A binder for this site on the bacterial peptidase P60 faced a problem of mixed chemistry. Within one small surface, mostly loops with a short stretch of helix, lay hydrophobic side chains, threonine hydroxyls, peptide backbone and a pair of arginines. Covering such a surface displaces water from polar and nonpolar groups alike, and each kind asks for something different in return.

The target sequence was: MKVLPGYGPGRSPSPGRDRAMASAESVRSALYDQLDAWRGVRYRPGGLSTSGVDCSGFVYLTFRRRFGIDLPRTTRRQAGSGRYVSRRHLQPGDLVFFKTGIFTRHVGIYIESGRFLHVSTKRGVMVSNLEDSYWRKRYWKAVRIPR

The starting design, a helical minibinder of 94 residues, was: HISLKFAILDVFKEMGQVEKLVVGALRRAGNYALARRFMGFLLRLARAVRRRDVRRLKAALRYSRRSARRHPRFARRFRRLARAIQQLIDRLEA

The predicted pose of the binder on its target:
Amino acid sequence: MKVLPGYGPGRSPSPGRDRAMASAESVRSALYDQLDAWRGVRYRPGGLSTSGVDCSGFVYLTFRRRFGIDLPRTTRRQAGSGRYVSRRHLQPGDLVFFKTGIFTRHVGIYIESGRFLHVSTKRGVMVSNLEDSYWRKRYWKAVRIPR
Amino acid sequence: HISLKFAILDVFKEMGQVEKLVVGALRRAGNYALARRFMGFLLRLARAVRRRDVRRLKAALRYSRRSARRHPRFARRFRRLARAIQQLIDRLEA
Repeated sequence: MKVLPGYGPGRSPSPGRDRAMASAESVRSALYDQLDAWRGVRYRPGGLSTSGVDCSGFVYLTFRRRFGIDLPRTTRRQAGSGRYVSRRHLQPGDLVFFKTGIFTRHVGIYIESGRFLHVSTKRGVMVSNLEDSYWRKRYWKAVRIPR
Repeated sequence: HISLKFAILDVFKEMGQVEKLVVGALRRAGNYALARRFMGFLLRLARAVRRRDVRRLKAALRYSRRSARRHPRFARRFRRLARAIQQLIDRLEA
């Protein structure tokens, strides 16, 4: 999982040399670093900063900052931006989506052991667990972002 | 000049924000009656959007503007929803 495929002599990949999606360990480490940097930052609709951020905004910023990947800005477009992943095959960095209301959708980033990183409307940036009855009942799908 | 598809998606985006931030807040505060009224409104709006029913969309626009005035703590959410509804009406009447 940590192997960097495709390197040849004389090739100089730009920022992609440090693609942090190369191994599960590096992805988990980056996500925990992101948690430490953003812990408790409040939810704000449309927000894209530590003054306030929404769920898809946080995913967007995390992937750009930690993985060098530009995701679409909205939850709906993020839900269509990768291949389907079954719940049993979740890997660190997979996006997990929830239906939290009739018109409300939510997104987070899977870490490990049911844990996912997201922005709670009430508690801000935090880790929650897919086995929690609230999140389990509302689970919609997961996608894996192409590299 | 946004497309009809984007105007519809904007209305659903703002409806989601009202559900999350207005209805959610009212439920947490125990104001279930008002929460139910706003959910009922969102369901009627969704129907009007699906049917491209301009008369019902204009009624929803008035309801959103009135709700912004009557509920100052939620005014931003209802004004944004009203703007999205207006954009959709404008597109349908263009």

All structures and binding effects described here were predicted by computation, and none was measured.

At the outset, the binder's first two helices surrounded the target's F103 with F12, M15, M39, L42, L43 and A46. Binder E19 and G16 made hydrogen bonds to the same loop, while K20 and L21 lay near the target's Y43. Each variant was made from the best design so far, called the reference, and compared with it.

## Position 43: L43I

With L43I in place, the target was predicted to be held about as tightly as before. Leucine, on the binder's second helix, had touched both I102 and F103 of the target, whereas isoleucine reached only F103. The contact with I102 was apparently dispensable here. The starting design remained the reference.

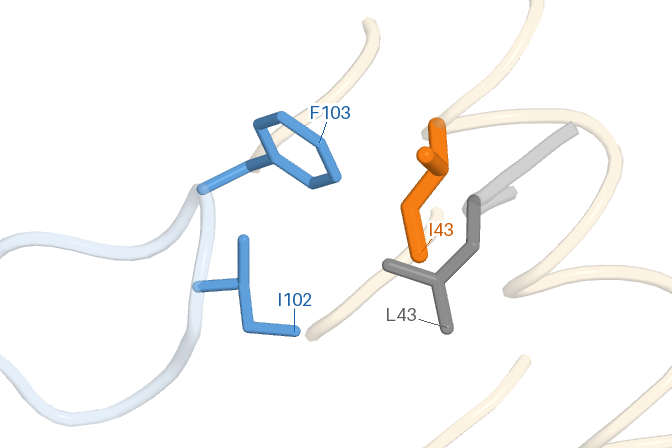
The L43I swap beside target I102 and F103, with the old side chain gray, the new one orange and target residues blue. Throughout, dashed lines are the polar contacts of just the one model drawn; the description keeps to bonds found in a majority of the models.

## Positions 17 and 19: Q17R+E19D

The Q17R+E19D variant was predicted to bind worse and was dropped. On the first helix, Q17 had only grazed the target's Y43 and P45. E19 had lain along target G101, I102 and F103, hydrogen bonding to the backbone of I102, F103 and T104 and to the T104 side chain. Aspartate, one methylene shorter, may have fallen short of these partners, but the variant could not be placed reliably and the two swaps could not be judged separately.

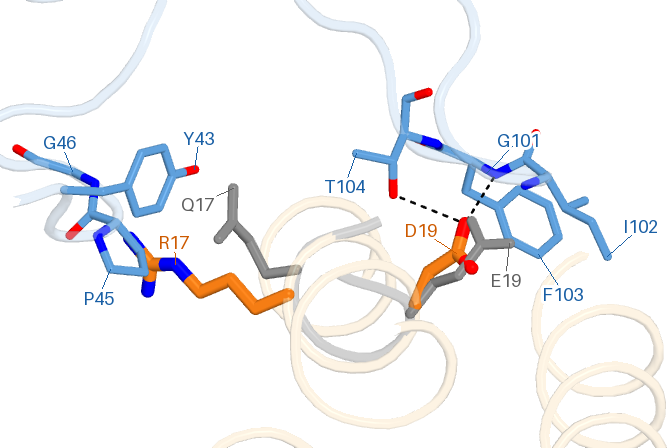
Q17R+E19D, with target Y43, P45 and the stretch from G101 to T104.

## Position 15: M15S

With M15S, the modelled association deteriorated, and the swap was discarded. Methionine had reached from the first helix to the ring of target F103. No dependable structure of the new complex emerged, but a small polar serine would plausibly have left that side of the ring uncovered.

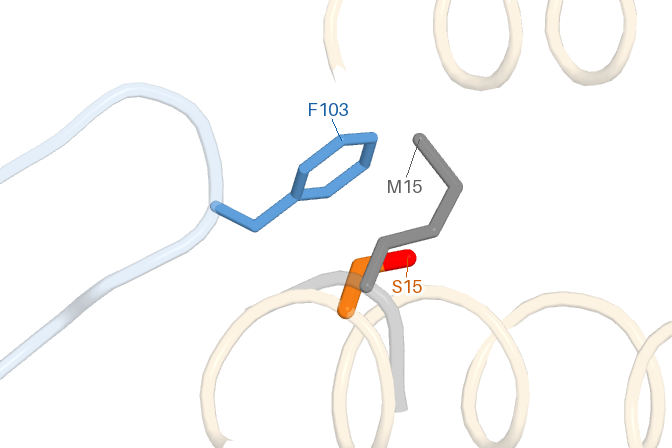
M15S next to target F103.

## Position 12: F12W

The predicted affinity of the F12W variant came out behind the reference, which stayed unchanged. F12, on the first helix, had rested against target F103. Tryptophan preserved aromatic character but added bulk and a polar NH, perhaps more than the space could accept. Its binding mode was too uncertain to confirm this.

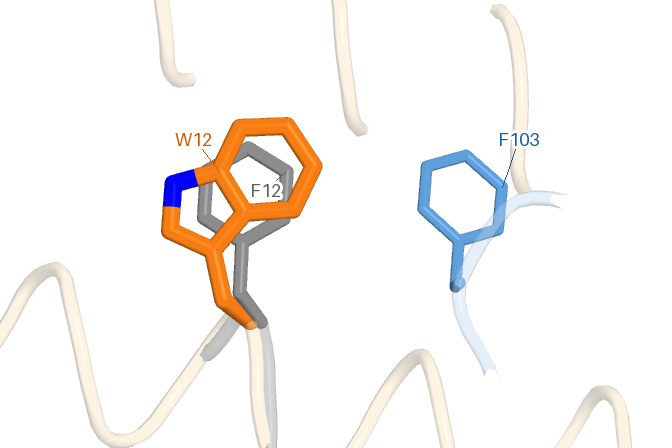
F12W, laid onto the earlier design's pose, beside target F103.

## Position 21: L21S

The L21S variant bound about as tightly as the reference in the prediction and was not adopted. Leucine on the first helix had covered target Y43 and P45, while serine merely brushed P45. Elsewhere, the binder's own R77 left P45, and binder F12 gained a contact with target R76. Either the packing near P45 contributed little or the new contact offset its loss.

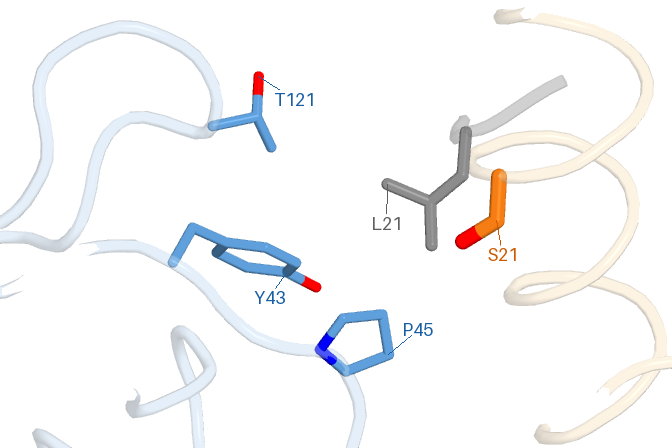
L21S with target Y43, P45 and T121.

## Position 19: E19R

With E19R in place, the target was expected to be held more weakly, and the swap was rejected. Glutamate had offered a compact pair of hydrogen-bond acceptors to the target's loop from I102 to T104. Arginine is longer, positive and a donor, so it was unlikely to satisfy the same backbone NH groups. No reliable binding mode was found, but this single swap tied the loss to position 19.

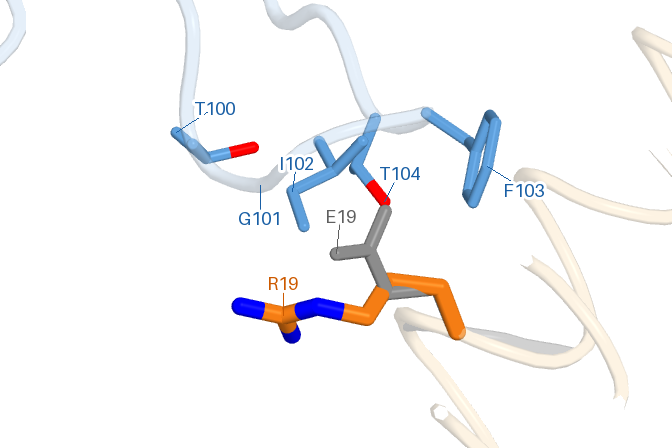
E19R, overlaid on the earlier design's pose, with target residues T100 to T104.

## Position 42: L42V

The L42V variant was computed to bind worse and was set aside. L42 had met target F103 from the second helix. Valine is shorter and less favorable in a helix, so lost reach or a less stable helix could have been responsible. The complex was modelled too uncertainly to distinguish them.

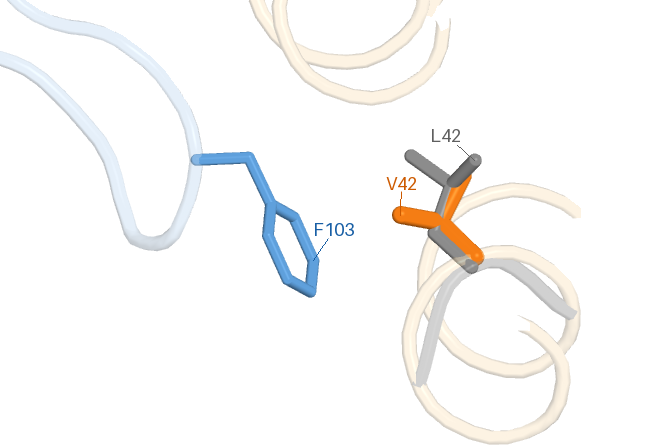
L42V, laid onto the earlier design's pose, near target F103.

## Position 9: L9F

With L9F, the predicted association weakened, and leucine was retained. This first-helix residue had made only glancing contact with target R76, and the variant had no well-defined placement. The contacts did not explain the loss, although a rigid ring might have crowded the helix's approach.

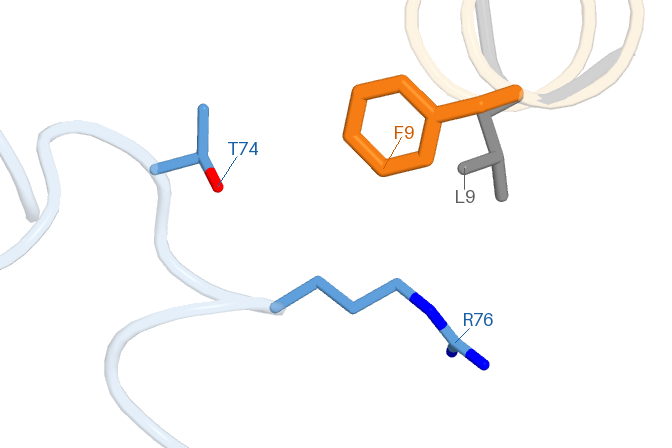
L9F, overlaid on the earlier design's pose, with target T74 and R76.

## Position 39: M39L

The computed affinity of the M39L variant came out ahead, making it the new reference. Methionine on the second helix had touched target I102 and F103, whereas leucine touched only I102. Farther away, binder D10 formed a salt bridge with target R77, binder F12 met target R76, and the binder's R77 left target P45.

The swapped residue thus lost a contact while the design improved. One reading was that the shorter leucine let the binder settle differently, bringing its first helix toward the target's arginines.

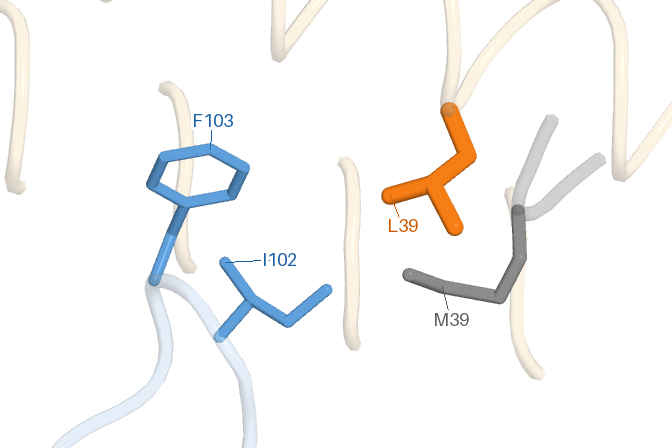
M39L beside target I102 and F103.

## Position 6: F6N

The F6N variant was predicted to bind more tightly than the reference and replaced it, carrying M39L along. Near the beginning of the first helix, F6 had lain against target R77, and asparagine did the same. With no new hydrogen bond evident, the contacts left the gain unexplained. A small polar group may simply have suited this charged surface better than a large ring.

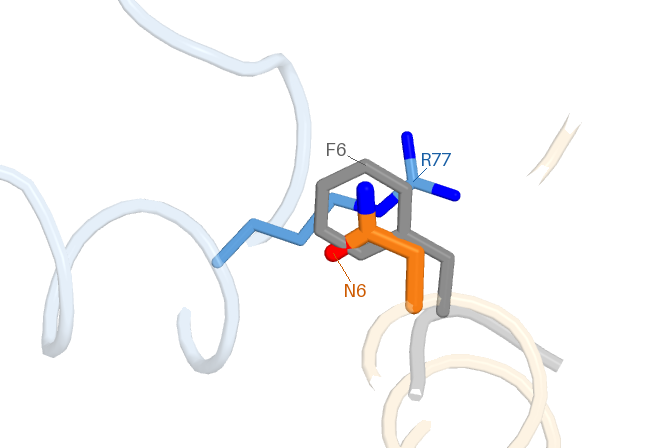
F6N against target R77.

## Position 12: F12M

With F12M in place, the target was predicted to be held more weakly, so phenylalanine stayed. F12 had by now spanned target R76 and F103. Methionine kept only R76, and although binder L39 picked up a contact with F103, this evidently did not compensate. Together with F12W, the result suggested a need for the particular size and shape of a phenyl ring.

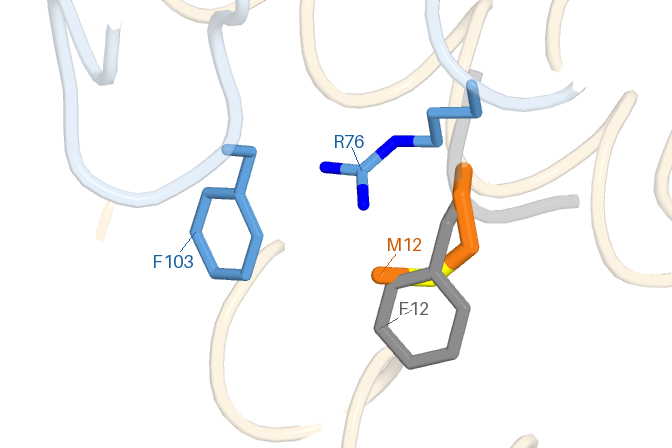
F12M with target R76 and F103.

## Positions 13 and 19: K13Q+E19L

The K13Q+E19L variant was predicted to bind far worse and was dropped. K13, on the first helix, had touched target T74, while E19 had maintained its hydrogen bonds to the I102 to T104 loop. A leucine side chain could make none of those bonds, a likely cause of the loss. However, the variant could not be positioned with confidence, and a contribution from K13Q was not excluded.

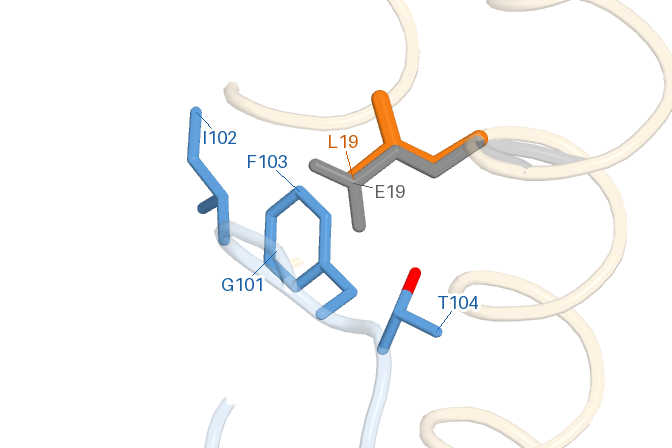
The E19L swap, laid onto the earlier design's pose, with target G101 to T104.

## Positions 19 and 20: E19N+K20S

With E19N+K20S, the modelled association deteriorated sharply, and neither swap was kept. Besides the E19 network, the reference had a hydrogen bond from K20 to target Y43 and contact between K20 and target T104. Asparagine lacked the charge and length of glutamate, and serine the reach of lysine. Both sets of interactions were probably compromised, though no trustworthy structure showed this and the cost of each swap was unknown.

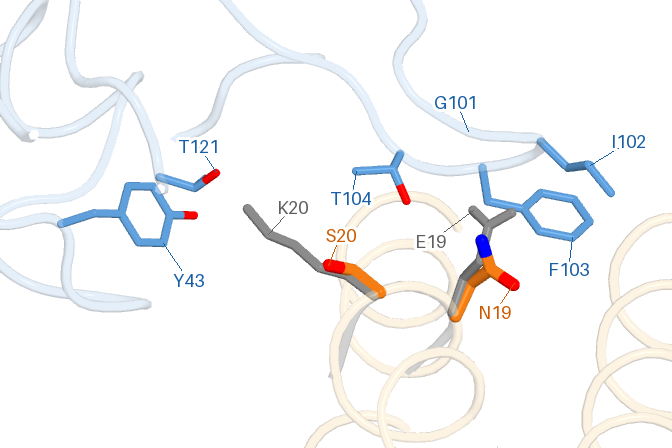
E19N+K20S, overlaid on the earlier design's pose, with target Y43, G101 to T104 and T121.

## Position 20: K20I

The expected affinity of the K20I variant fell behind the reference, and lysine was kept. Isoleucine touched target T104 and T121 but could not hydrogen bond to Y43. Binder Q17 took over that bond and met target P45, while binder L43 gained contact with I102. Farther along the first helix, however, N6 and L9 lost touch with target R77, and the D10 salt bridge broke. The binder appeared to have shifted, gaining local packing at the expense of its hold on the arginine.

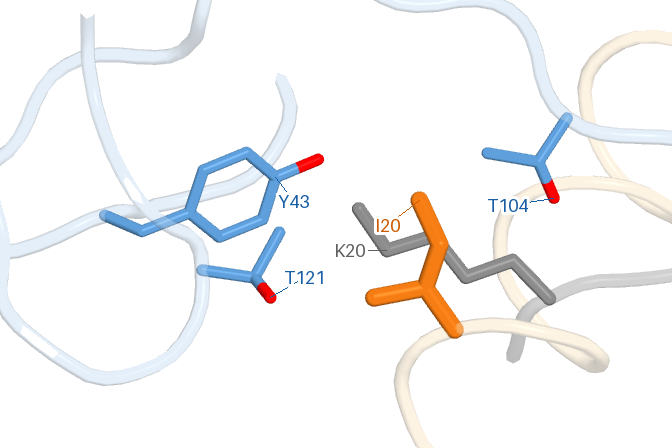
K20I among target Y43, T104 and T121.

## Positions 6 and 13: N6D+K13E

The N6D+K13E variant bound far more tightly than the reference in the prediction, and both swaps were carried forward. Aspartate at position 6 lay against target R77, as asparagine had. At position 13, lysine had touched only T74, whereas glutamate touched T74 and R76 and hydrogen bonded to the backbone of T75 and R76.

These two target residues lie at the start of a short helix, where backbone NH groups typically lack partners and welcome a carboxylate. Both swaps also made the binder more negative opposite two arginines. The new bonds suggested a role for E13, but neither swap was tested alone.

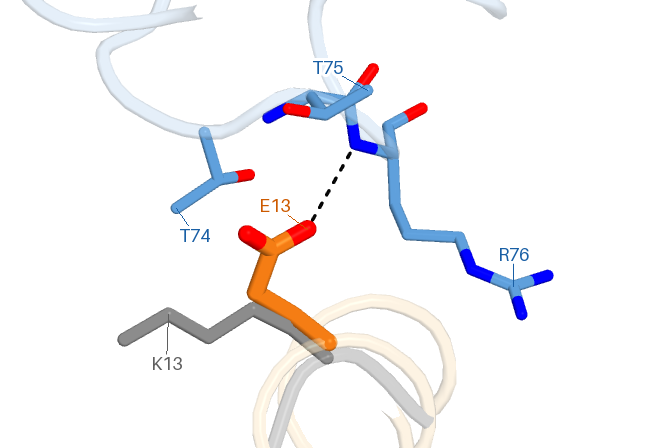
The K13E swap with target T74, T75 and R76.

## Positions 6 and 27: D6E+R27E

With D6E+R27E in place, the target was expected to be held equally tightly, and the reference stood. Glutamate at position 6 kept aspartate's contact with target R77. Position 27, farther along the first helix, had no consistent contact with either side chain. Unless the effects cancelled, the length of the acid at position 6 mattered little, as did the added negative charge away from the interface.

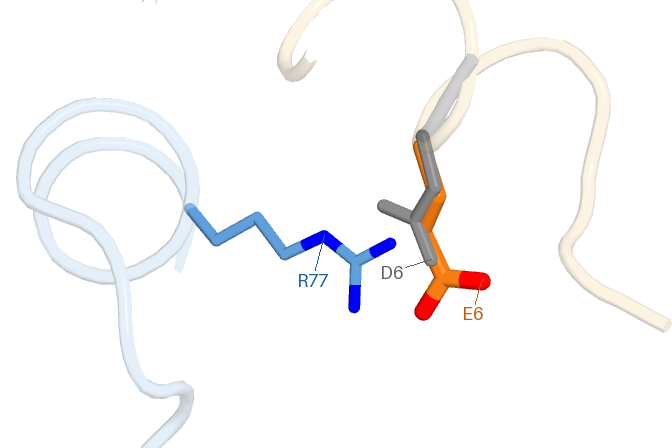
The D6E swap beside target R77.

## Positions 6 and 13: D6W+E13K

The D6W+E13K variant was computed to bind far worse and was discarded. Tryptophan still touched target R77, but lysine retained only T74, losing the R76 contact and both backbone hydrogen bonds. Two negative charges had gone, and a positive one again lay near the arginines. This agreed with a preference for acids here, without showing which swap cost more.

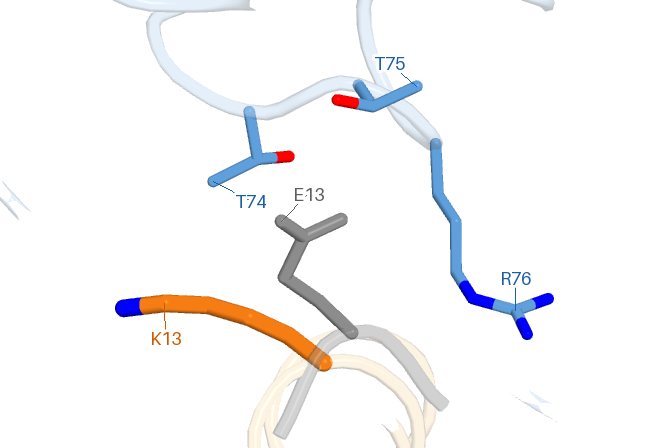
The E13K swap with target T74, T75 and R76.

## What the target favored

The best design overall differed from the start by F6D+K13E+M39L. It was predicted to bind far better, through a confidently modelled interface.

Its sequence was: HISLKDAILDVFEEMGQVEKLVVGALRRAGNYALARRFLGFLLRLARAVRRRDVRRLKAALRYSRRSARRHPRFARRFRRLARAIQQLIDRLEA

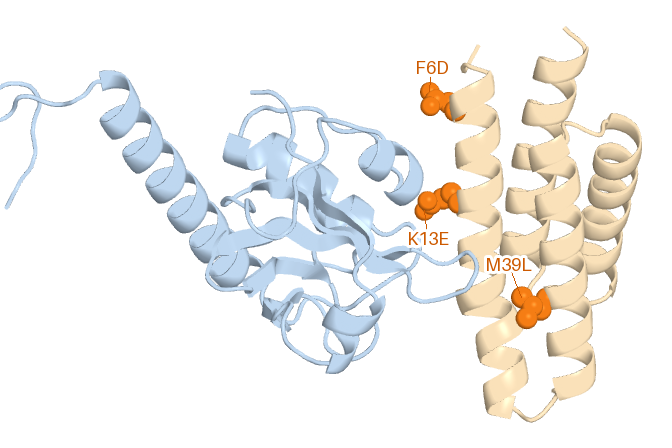
The whole final complex, with the target pale blue, the binder pale orange and side chains that differ from the start as orange spheres.

The predictions favored carboxylates aimed at exposed target backbone. Binder E19 engaged the loop from I102 to T104, supported by a backbone hydrogen bond from G16 to T104, and every variant that replaced it fared worse. E13 played a similar part at target T75 and R76. Nearby, D10 paired with target R77, and position 6 was best served by a polar or acidic side chain.

They also favored a fitted hydrophobic enclosure for target F103, formed by binder F12, M15, L42, L43 and A46, with L39 against I102. Position 20 suited a long hydrogen-bond donor, its lysine finally bonding to target Y43 and T121. Positions 21 and 43 tolerated the swaps tried, as did position 27 in combination.

The changes to avoid, by these predictions, were shrinking positions 15 or 42, enlarging 9, exchanging the phenyl ring at 12, placing a branched hydrophobe at 20, and giving up the glutamate at 19. Opposite the target's arginines, a large aromatic at 6 combined with lysine at 13 was likewise disfavored.